User: What surface does the binder cover on this target, an ESAT-6-like protein from Herpetosiphon?

Target: MAAEVVQIDQEAMAQVAQRFGKLEQNVQQLLQTLNQLSQVLQEKWVGAAATSFQQEWQGEMTPAFNRLIQAFNTFQSTSNEIKQTFQQHEDEASAIFKAWKI

Starting minibinder: SSDDAAVAFVFFSVAVDWAIKKIEERIELLLEEADDDDDEVRDILRAVLRALRKSRRKSEALASSSSDPEERRRLRERFERMLDDDLSS

Structure prediction before any mutation:
């Protein structure tokens, strides 16, 4: 059969992929809950603050988390591809969340 | 290598934690500014805050099982420095 070293590396990468999957599930569940609560807020909360929050939520926050989820799905590849993808998405992640700095 | 992938996981878990914490802080400010007469809005904002805190605890638990606290602190500082672009603004 294939060398045990190759199988050990595959098992380590599978463990990391499982961790990304659990993080993805956590973020998706959060977004689902927040979208439901945001819809109720749209019905009951009016004014400039409410409008600004909804615009930030729908226009910036939700797309940023969806792009992070896509990055999580990308990181299940080999270590070389993960390193290159990580450097690219590290810059994107910081830029996406930069507007939330207060 | 698999070490690079593990570092990437920790960095992204830190970024998720940071983002959730920023939303928590935004909601807390909104609760301070909200009209005291609108109990329904305040209750919904509190529910949002509870969901955020629950999600952040889950993300922290995943990160803690994968790395030591010193590595997570360094990666958080790195992430925060990347947000402070000297050329931004």
């Amino acid at each position: 059969m294939a060398a045990e070293v190759v199988q050990i590396d595959q098992e380590a990468m599978a463990q990391v992929a499982q961790r990304f999957g659990k993080l993805e599930q956590n973020v998706q569940q959060l977004l689902q809950t927040l979208n439901q609560l945001s819809q109720v807020l749209q019905e009951k909360w009016v004014g400039a603050a409410a409008t600004s929050f909804q615009q930030e939520w729908q226009g910036e926050m939700t797309p940023a988390f969806n792009r992070l989820i896509q990055a999580f799905n990308t990181f299940q590849s080999t270590s070389n591809e993960i390193k290159q993808t990580f450097q690219q998405h590290e810059d994107e992640a910081s830029a996406i969340f930069k507007a939330w700095k207060i | 290598s698999s070490d690079d992938a593990a570092v990437a996981f920790v960095f992204f878990s830190v970024a998720v934690d940071w983002a959730i914490k920023k939303i928590e802080e935004r909601i807390e400010l909104l609760l301070e500014e909200a009209d005291d007469d609108d109990d329904e809005v305040r209750d919904i904002l509190r529910a949002v805050l509870r969901a955020l805190r629950k999600s952040r605890r889950k993300s922290e638990a995943l990160a803690s099982s994968s790395s030591d606290p010193e590595e997570r602190r360094r990666l958080r500082e790195r992430f925060e420095r990347m947000l402070d672009d000297d050329l931004s603004s």

Advisor: Its three helices cover a long, largely hydrophobic stretch of the target's helices, edged with charged residues. The structures and outcomes here are all computed predictions, with no assay behind them.

User: What does the first step, p.Ile20Gln, p.Glu40Asp and p.Leu83Asn, do to the binder?

Advisor: It is predicted to destabilize the complex, so the start remains the working design. Gln20 still meets target Leu30, and Asp40 keeps the salt bridge to target Lys44, but Asn83 gives up leucine's contacts with target Ser94, Phe97 and Lys98. That loss may matter, though no mutation is isolated.

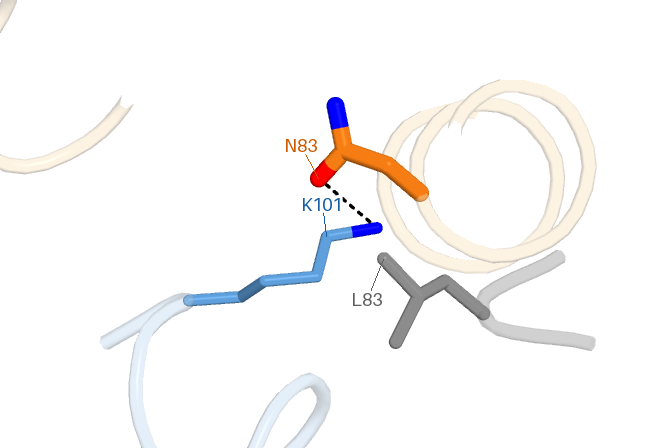
Binder p.Leu83Asn near target Lys101, old binder overlaid on the new pose, with the old side chain gray, the new orange and target residues blue. Only one of the repeated predictions is pictured each time, with dashes for its possible hydrogen bonds; a bond that most other predictions lack is treated as absent in the text.

User: And p.Ser59Asp, in helix 2?

Advisor: This is predicted to stabilize the complex and becomes the working design. Serine only grazes target Leu23 and Asn26, whereas aspartate rests against Leu23 and hydrogen-bonds to Asn26. Binder Ser55 loses its bonds to Asn26, while binder Lys58 gains one to target Gln29. The carboxylate probably suits this polar edge.

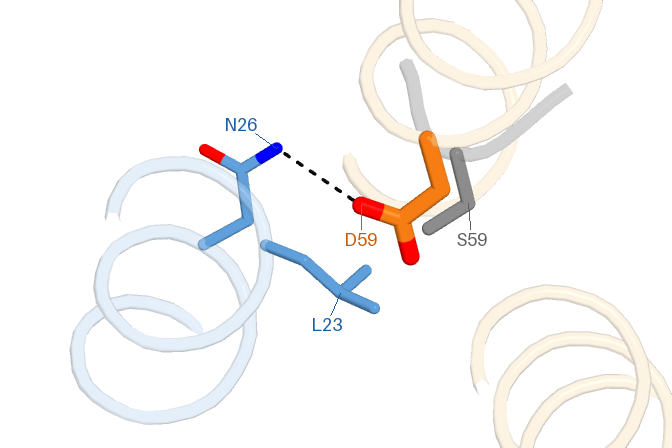
Binder p.Ser59Asp with target Leu23 and Asn26.

User: What about p.Phe12Tyr, p.Ser55Arg and p.Leu83Pro?

Advisor: Strong destabilization is predicted, with no reliable placement of the binder. In the working design, Phe12 sits among target Phe20, Phe72 and His89, Ser55 against target Leu30, and Leu83 against target Phe97. A buried hydroxyl, a bulky charge or a helix-breaking proline could each be responsible.

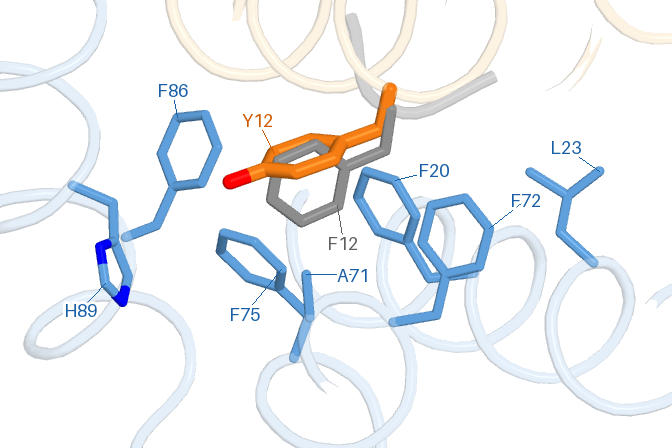
Binder p.Phe12Tyr among target Phe20, Phe72, Phe75 and His89.

User: Next, p.Phe11Met, p.Ser55Ile and p.Asp86Glu?

Advisor: They are predicted to destabilize the complex greatly. The original residues touch target Phe86 and Glu90, Leu30, and Lys98, respectively. The new arrangement is too uncertain for contacts to explain the result.

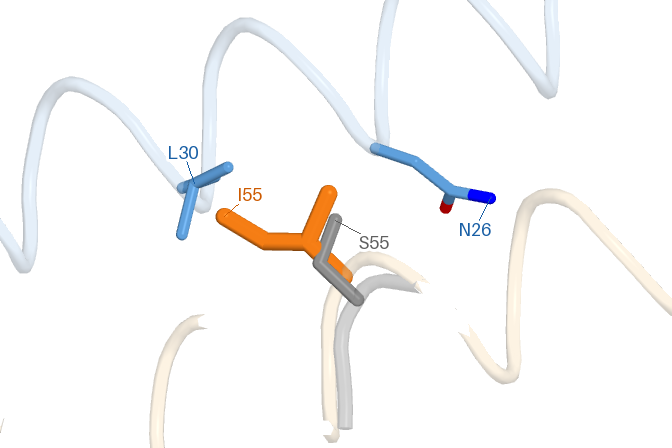
Binder p.Ser55Ile, overlaid on the earlier pose, with target Asn26 and Leu30.

User: How do p.Ala19His, p.Glu40Ala and p.Leu52Tyr fare?

Advisor: The prediction is severe destabilization, without a dependable binding arrangement. Alanine at 40 cannot form the salt bridge to target Lys44. Histidine might crowd target Phe65, Phe97 and Trp100, and tyrosine might crowd target Leu30 and Leu34. These possibilities cannot be separated.

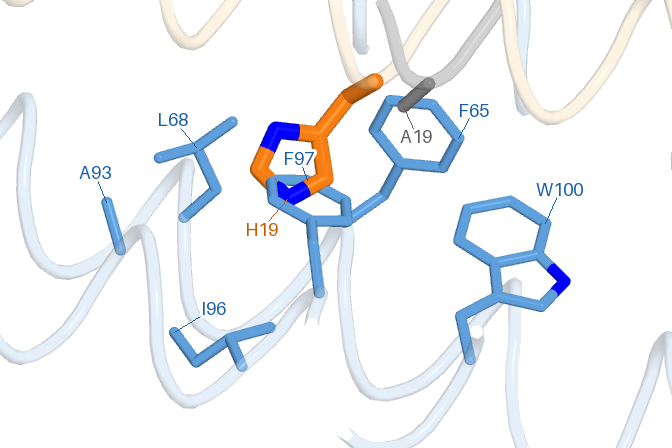
Binder p.Ala19His, overlaid on the earlier pose, near target Phe65, Phe97 and Trp100.

User: And p.Leu45Gly alone?

Advisor: It is predicted to destabilize the complex sharply. Leucine's contact with target Leu41 disappears, and binder Ala47 leaves target Leu37, although binder Phe12 gains target Phe75. Glycine probably both leaves a hydrophobic gap and loosens helix 2.

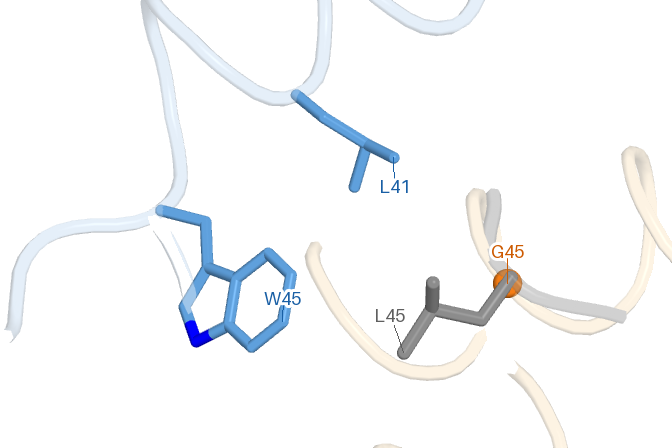
Binder p.Leu45Gly with target Leu41 and Trp45.

User: What does p.Phe11Met do by itself?

Advisor: It is predicted to destabilize the complex, though less than in the earlier trio. Methionine keeps target Phe86 but loses Glu90. Elsewhere, binder Val7 leaves Phe86, and binder Ala19 and Ile23 leave target Trp100, suggesting a shift along helix 1.

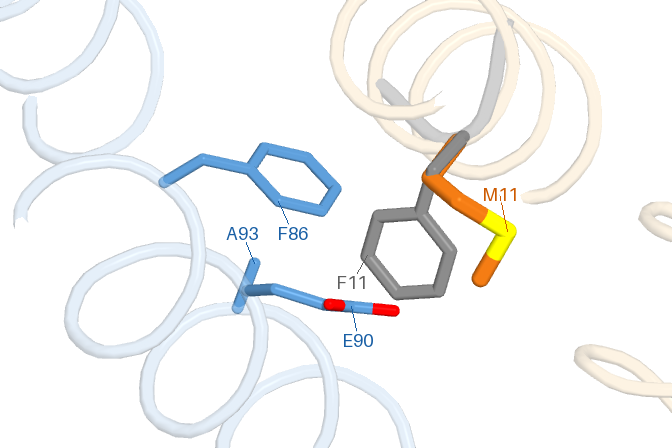
Binder p.Phe11Met with target Phe86, Glu90 and Ala93.

User: What of p.Ala8Arg, p.Lys58Thr and p.Phe79Trp?

Advisor: A large destabilization is predicted, and the binder's position becomes uncertain. Ala8 normally nestles against target Phe75 and Phe86, where a long, charged arginine may fit poorly. But the step also removes lysine's hydrogen bond to target Gln29 and enlarges the ring beside target Phe97, so the cause is unresolved.

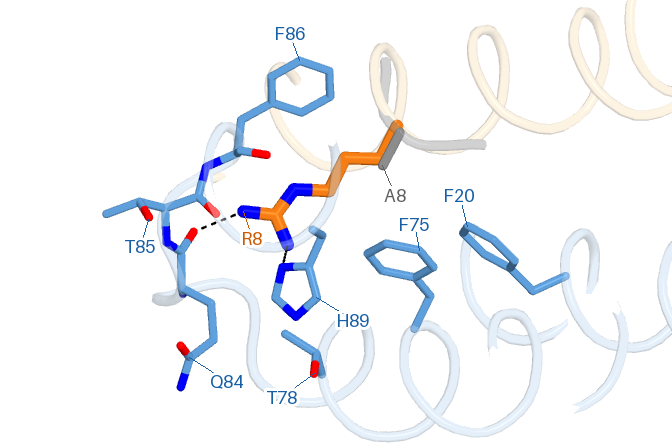
Binder p.Ala8Arg near target Phe20, Phe75, Phe86 and His89.

User: And p.Ser13Val, in helix 1?

Advisor: Predicted stability is essentially unchanged, so it is not kept. Valine leans on target Leu23, which serine only brushes, but the extra hydrophobic contact brings no evident benefit.

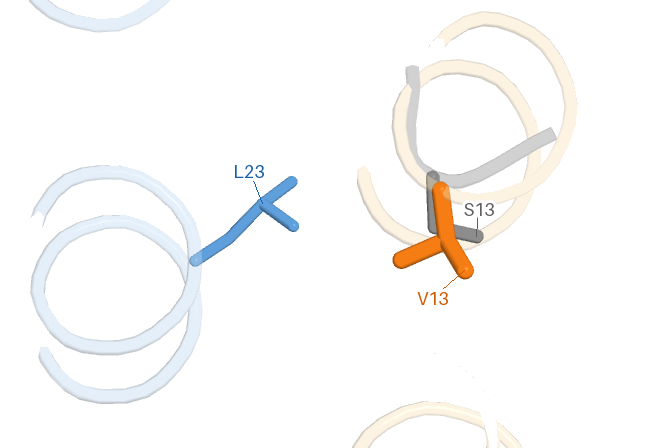
Binder p.Ser13Val with target Leu23.

User: What happens with p.Trp18Ile, p.Val48Met and p.Lys58Glu?

Advisor: Together they are predicted to stabilize the complex, and all enter the working design. Where valine meets only target Leu37, Met48 also reaches Leu34, Ser38 and Phe53. Ile18 keeps target Phe97, while Glu58 loses the bond to target Gln29 and largely withdraws from Asn26. Binder Asp86 gains a hydrogen bond to target Ser94. Flexible methionine filling a hydrophobic hollow is a plausible explanation, but it is not tested alone.

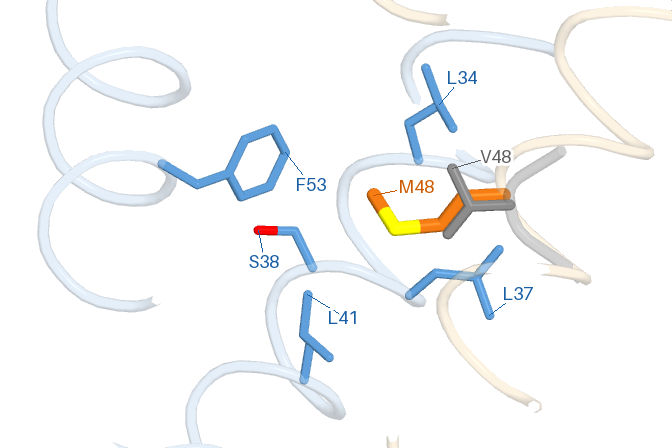
Binder p.Val48Met with target Leu34, Leu37, Ser38, Leu41 and Phe53.

User: From there, p.Val7Arg, p.Phe12Leu and p.Met82Ala?

Advisor: Predicted stability barely moves, and the working design stays. Leu12 retains target Phe20, Ala71 and Phe72, trading Phe86 and His89 for Phe75, so a ring seems dispensable there. Arg7, like valine, only skims Phe86, and Ala82 loses target Glu90.

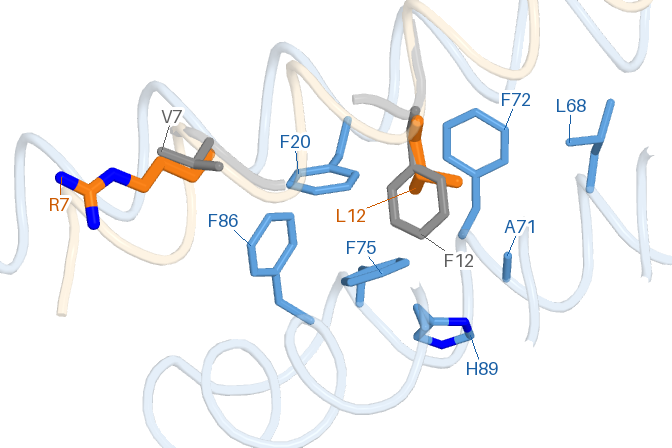
Binder p.Phe12Leu and p.Val7Arg, with target Phe20, Ala71, Phe72, Phe75 and Phe86.

User: And p.Asp38Glu, in a loop?

Advisor: No real change is predicted, and it is left out. Aspartate has no lasting target contact, and the longer glutamate only just reaches target Trp45, as fits a peripheral position.

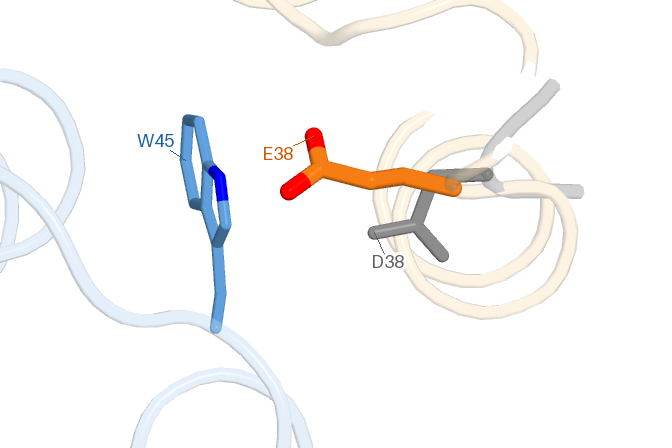
Binder p.Asp38Glu with target Trp45.

User: How about p.Phe11Thr, p.Ile18Leu and p.Ile44Val?

Advisor: The complex is predicted to be about as stable, so none is adopted. Leu18 keeps target Phe97, and Val44 keeps target Leu37, Val40 and Leu41 while losing Lys44. Thr11 holds target Phe86 but drops Glu90, just as methionine does, so that loss alone probably does not explain methionine's result.

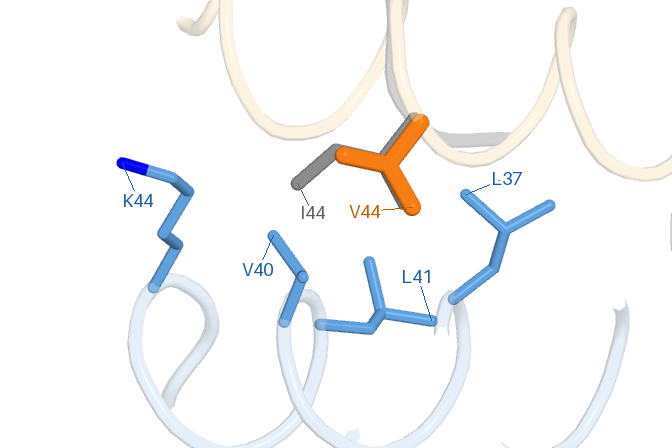
Binder p.Ile44Val with target Leu37, Val40, Leu41 and Lys44.

User: And p.Phe11Leu, p.Leu30Met and p.Ala47Tyr?

Advisor: This step is predicted to destabilize the complex and is discarded. Leu11 retains target Phe86 and Glu90, and Tyr47 still meets target Leu37. Met30 keeps target Trp45 and Phe53 but loses Ala49, while helix 3 loses contacts with target Glu90 and Ser94. These changes reveal no single culprit.

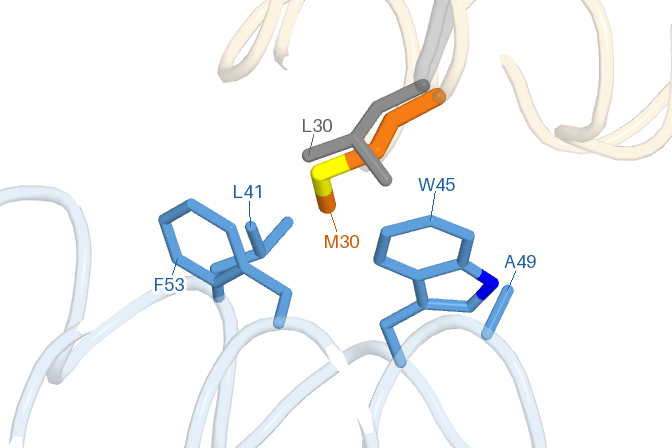
Binder p.Leu30Met with target Leu41, Trp45, Ala49 and Phe53.

User: What about p.Phe9Met, p.Met82Gln and p.Asp86Gly?

Advisor: They leave predicted stability much the same and are not retained. Met9 covers target Arg19, Phe20 and Leu23 as phenylalanine does. Gln82 loses target Glu90 and Gly86 loses the hydrogen bond to target Ser94, suggesting neither contact is essential.

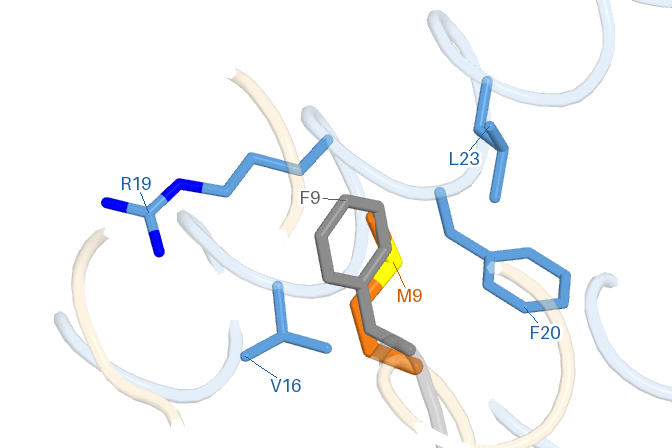
Binder p.Phe9Met with target Val16, Arg19, Phe20 and Leu23.

User: Then p.Ala5Glu, p.Ser66Thr and p.Asp86Asn?

Advisor: The predicted effect is neutral, and the working design stands. Glu5 keeps alanine's contacts with target Met13 and Val16, perhaps through its nonpolar stem. Thr66 settles against target Arg19, and Asn86 swaps the bond to target Ser94 for contact with Lys98.

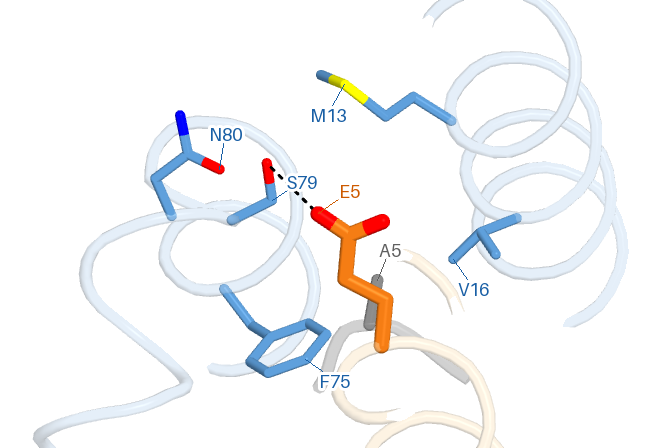
Binder p.Ala5Glu with target Met13, Val16 and Phe75.

User: And p.Ala19Val, p.Ser65Glu and p.Ser66Ala?

Advisor: Neither stabilization nor destabilization is evident in the prediction, so these are set aside. Val19 exchanges target Phe65 and Trp100 for Leu68, suggesting room for a modestly larger side chain. Ala66 lies against target Arg19, while Glu65 remains at its fringe without a salt bridge.

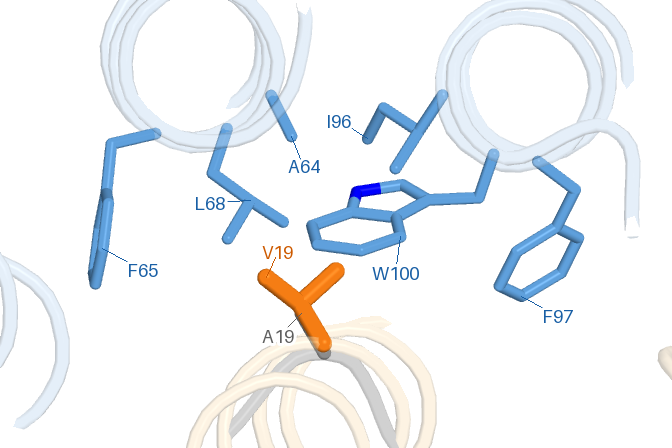
Binder p.Ala19Val with target Phe65, Leu68, Phe97 and Trp100.

User: What do p.Ser13Val, p.Ser65Trp and p.Ser66Glu do?

Advisor: Predicted stability stays about level, and they are not carried forward. Val13 meets target Leu23, Trp65 rests on target Arg19, and Glu66 forms a salt bridge with it, all where serines make only glancing contact. Losses elsewhere, at target Phe86, Glu90 and Ser94, may offset these gains.

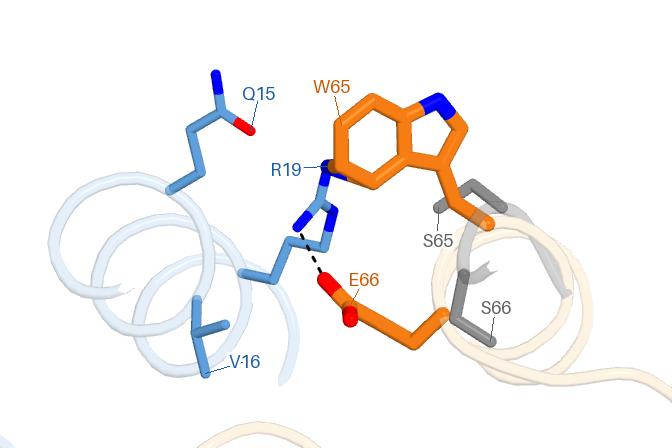
Binder p.Ser66Glu and p.Ser65Trp with target Gln15, Val16 and Arg19.

User: Which design is best overall?

Advisor: The one carrying p.Trp18Ile, p.Val48Met, p.Lys58Glu and p.Ser59Asp. Its complex is predicted to be far more stable than the starting one, with a confidently modelled interface.

Final minibinder: SSDDAAVAFVFFSVAVDIAIKKIEERIELLLEEADDDDDEVRDILRAMLRALRKSRREDEALASSSSDPEERRRLRERFERMLDDDLSS

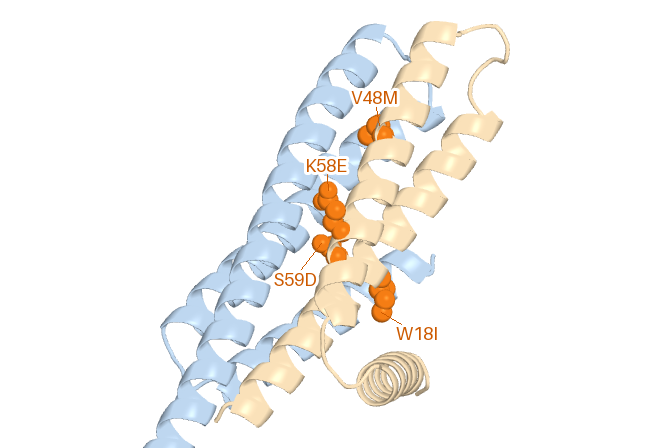
The whole final complex, target pale blue and binder pale orange, with side chains that differ from the start as orange spheres.

User: So what does this target want from a binder?

Advisor: The predictions favor continuous hydrophobic coverage with polar partners at the edges. On helix 1, that means hydrophobic side chains at binder positions 9 and 12 against target Phe20, and small ones at 8 and 19 beside target Phe75 and Phe65. On helix 2, they favor aliphatic residues at 44, 45, 48 and 52 along target Leu30, Leu34, Leu37 and Leu41, with Leu45 the best supported. On helix 3, Phe79 and Leu83 cover target Phe97.

At the edges, Asp59 opposite target Asn26 is the clearest predicted gain, and the design keeps salt bridges from Glu40 to target Lys44 and from Arg26 to target Glu56. Extra contact with target Arg19 shows no net benefit.

The predictions argue against glycine at binder position 45 and methionine at 11. Bulky residues at 8, 19, 52 and 55, and asparagine or proline at 83, also warrant caution, though that evidence comes only from combined mutations.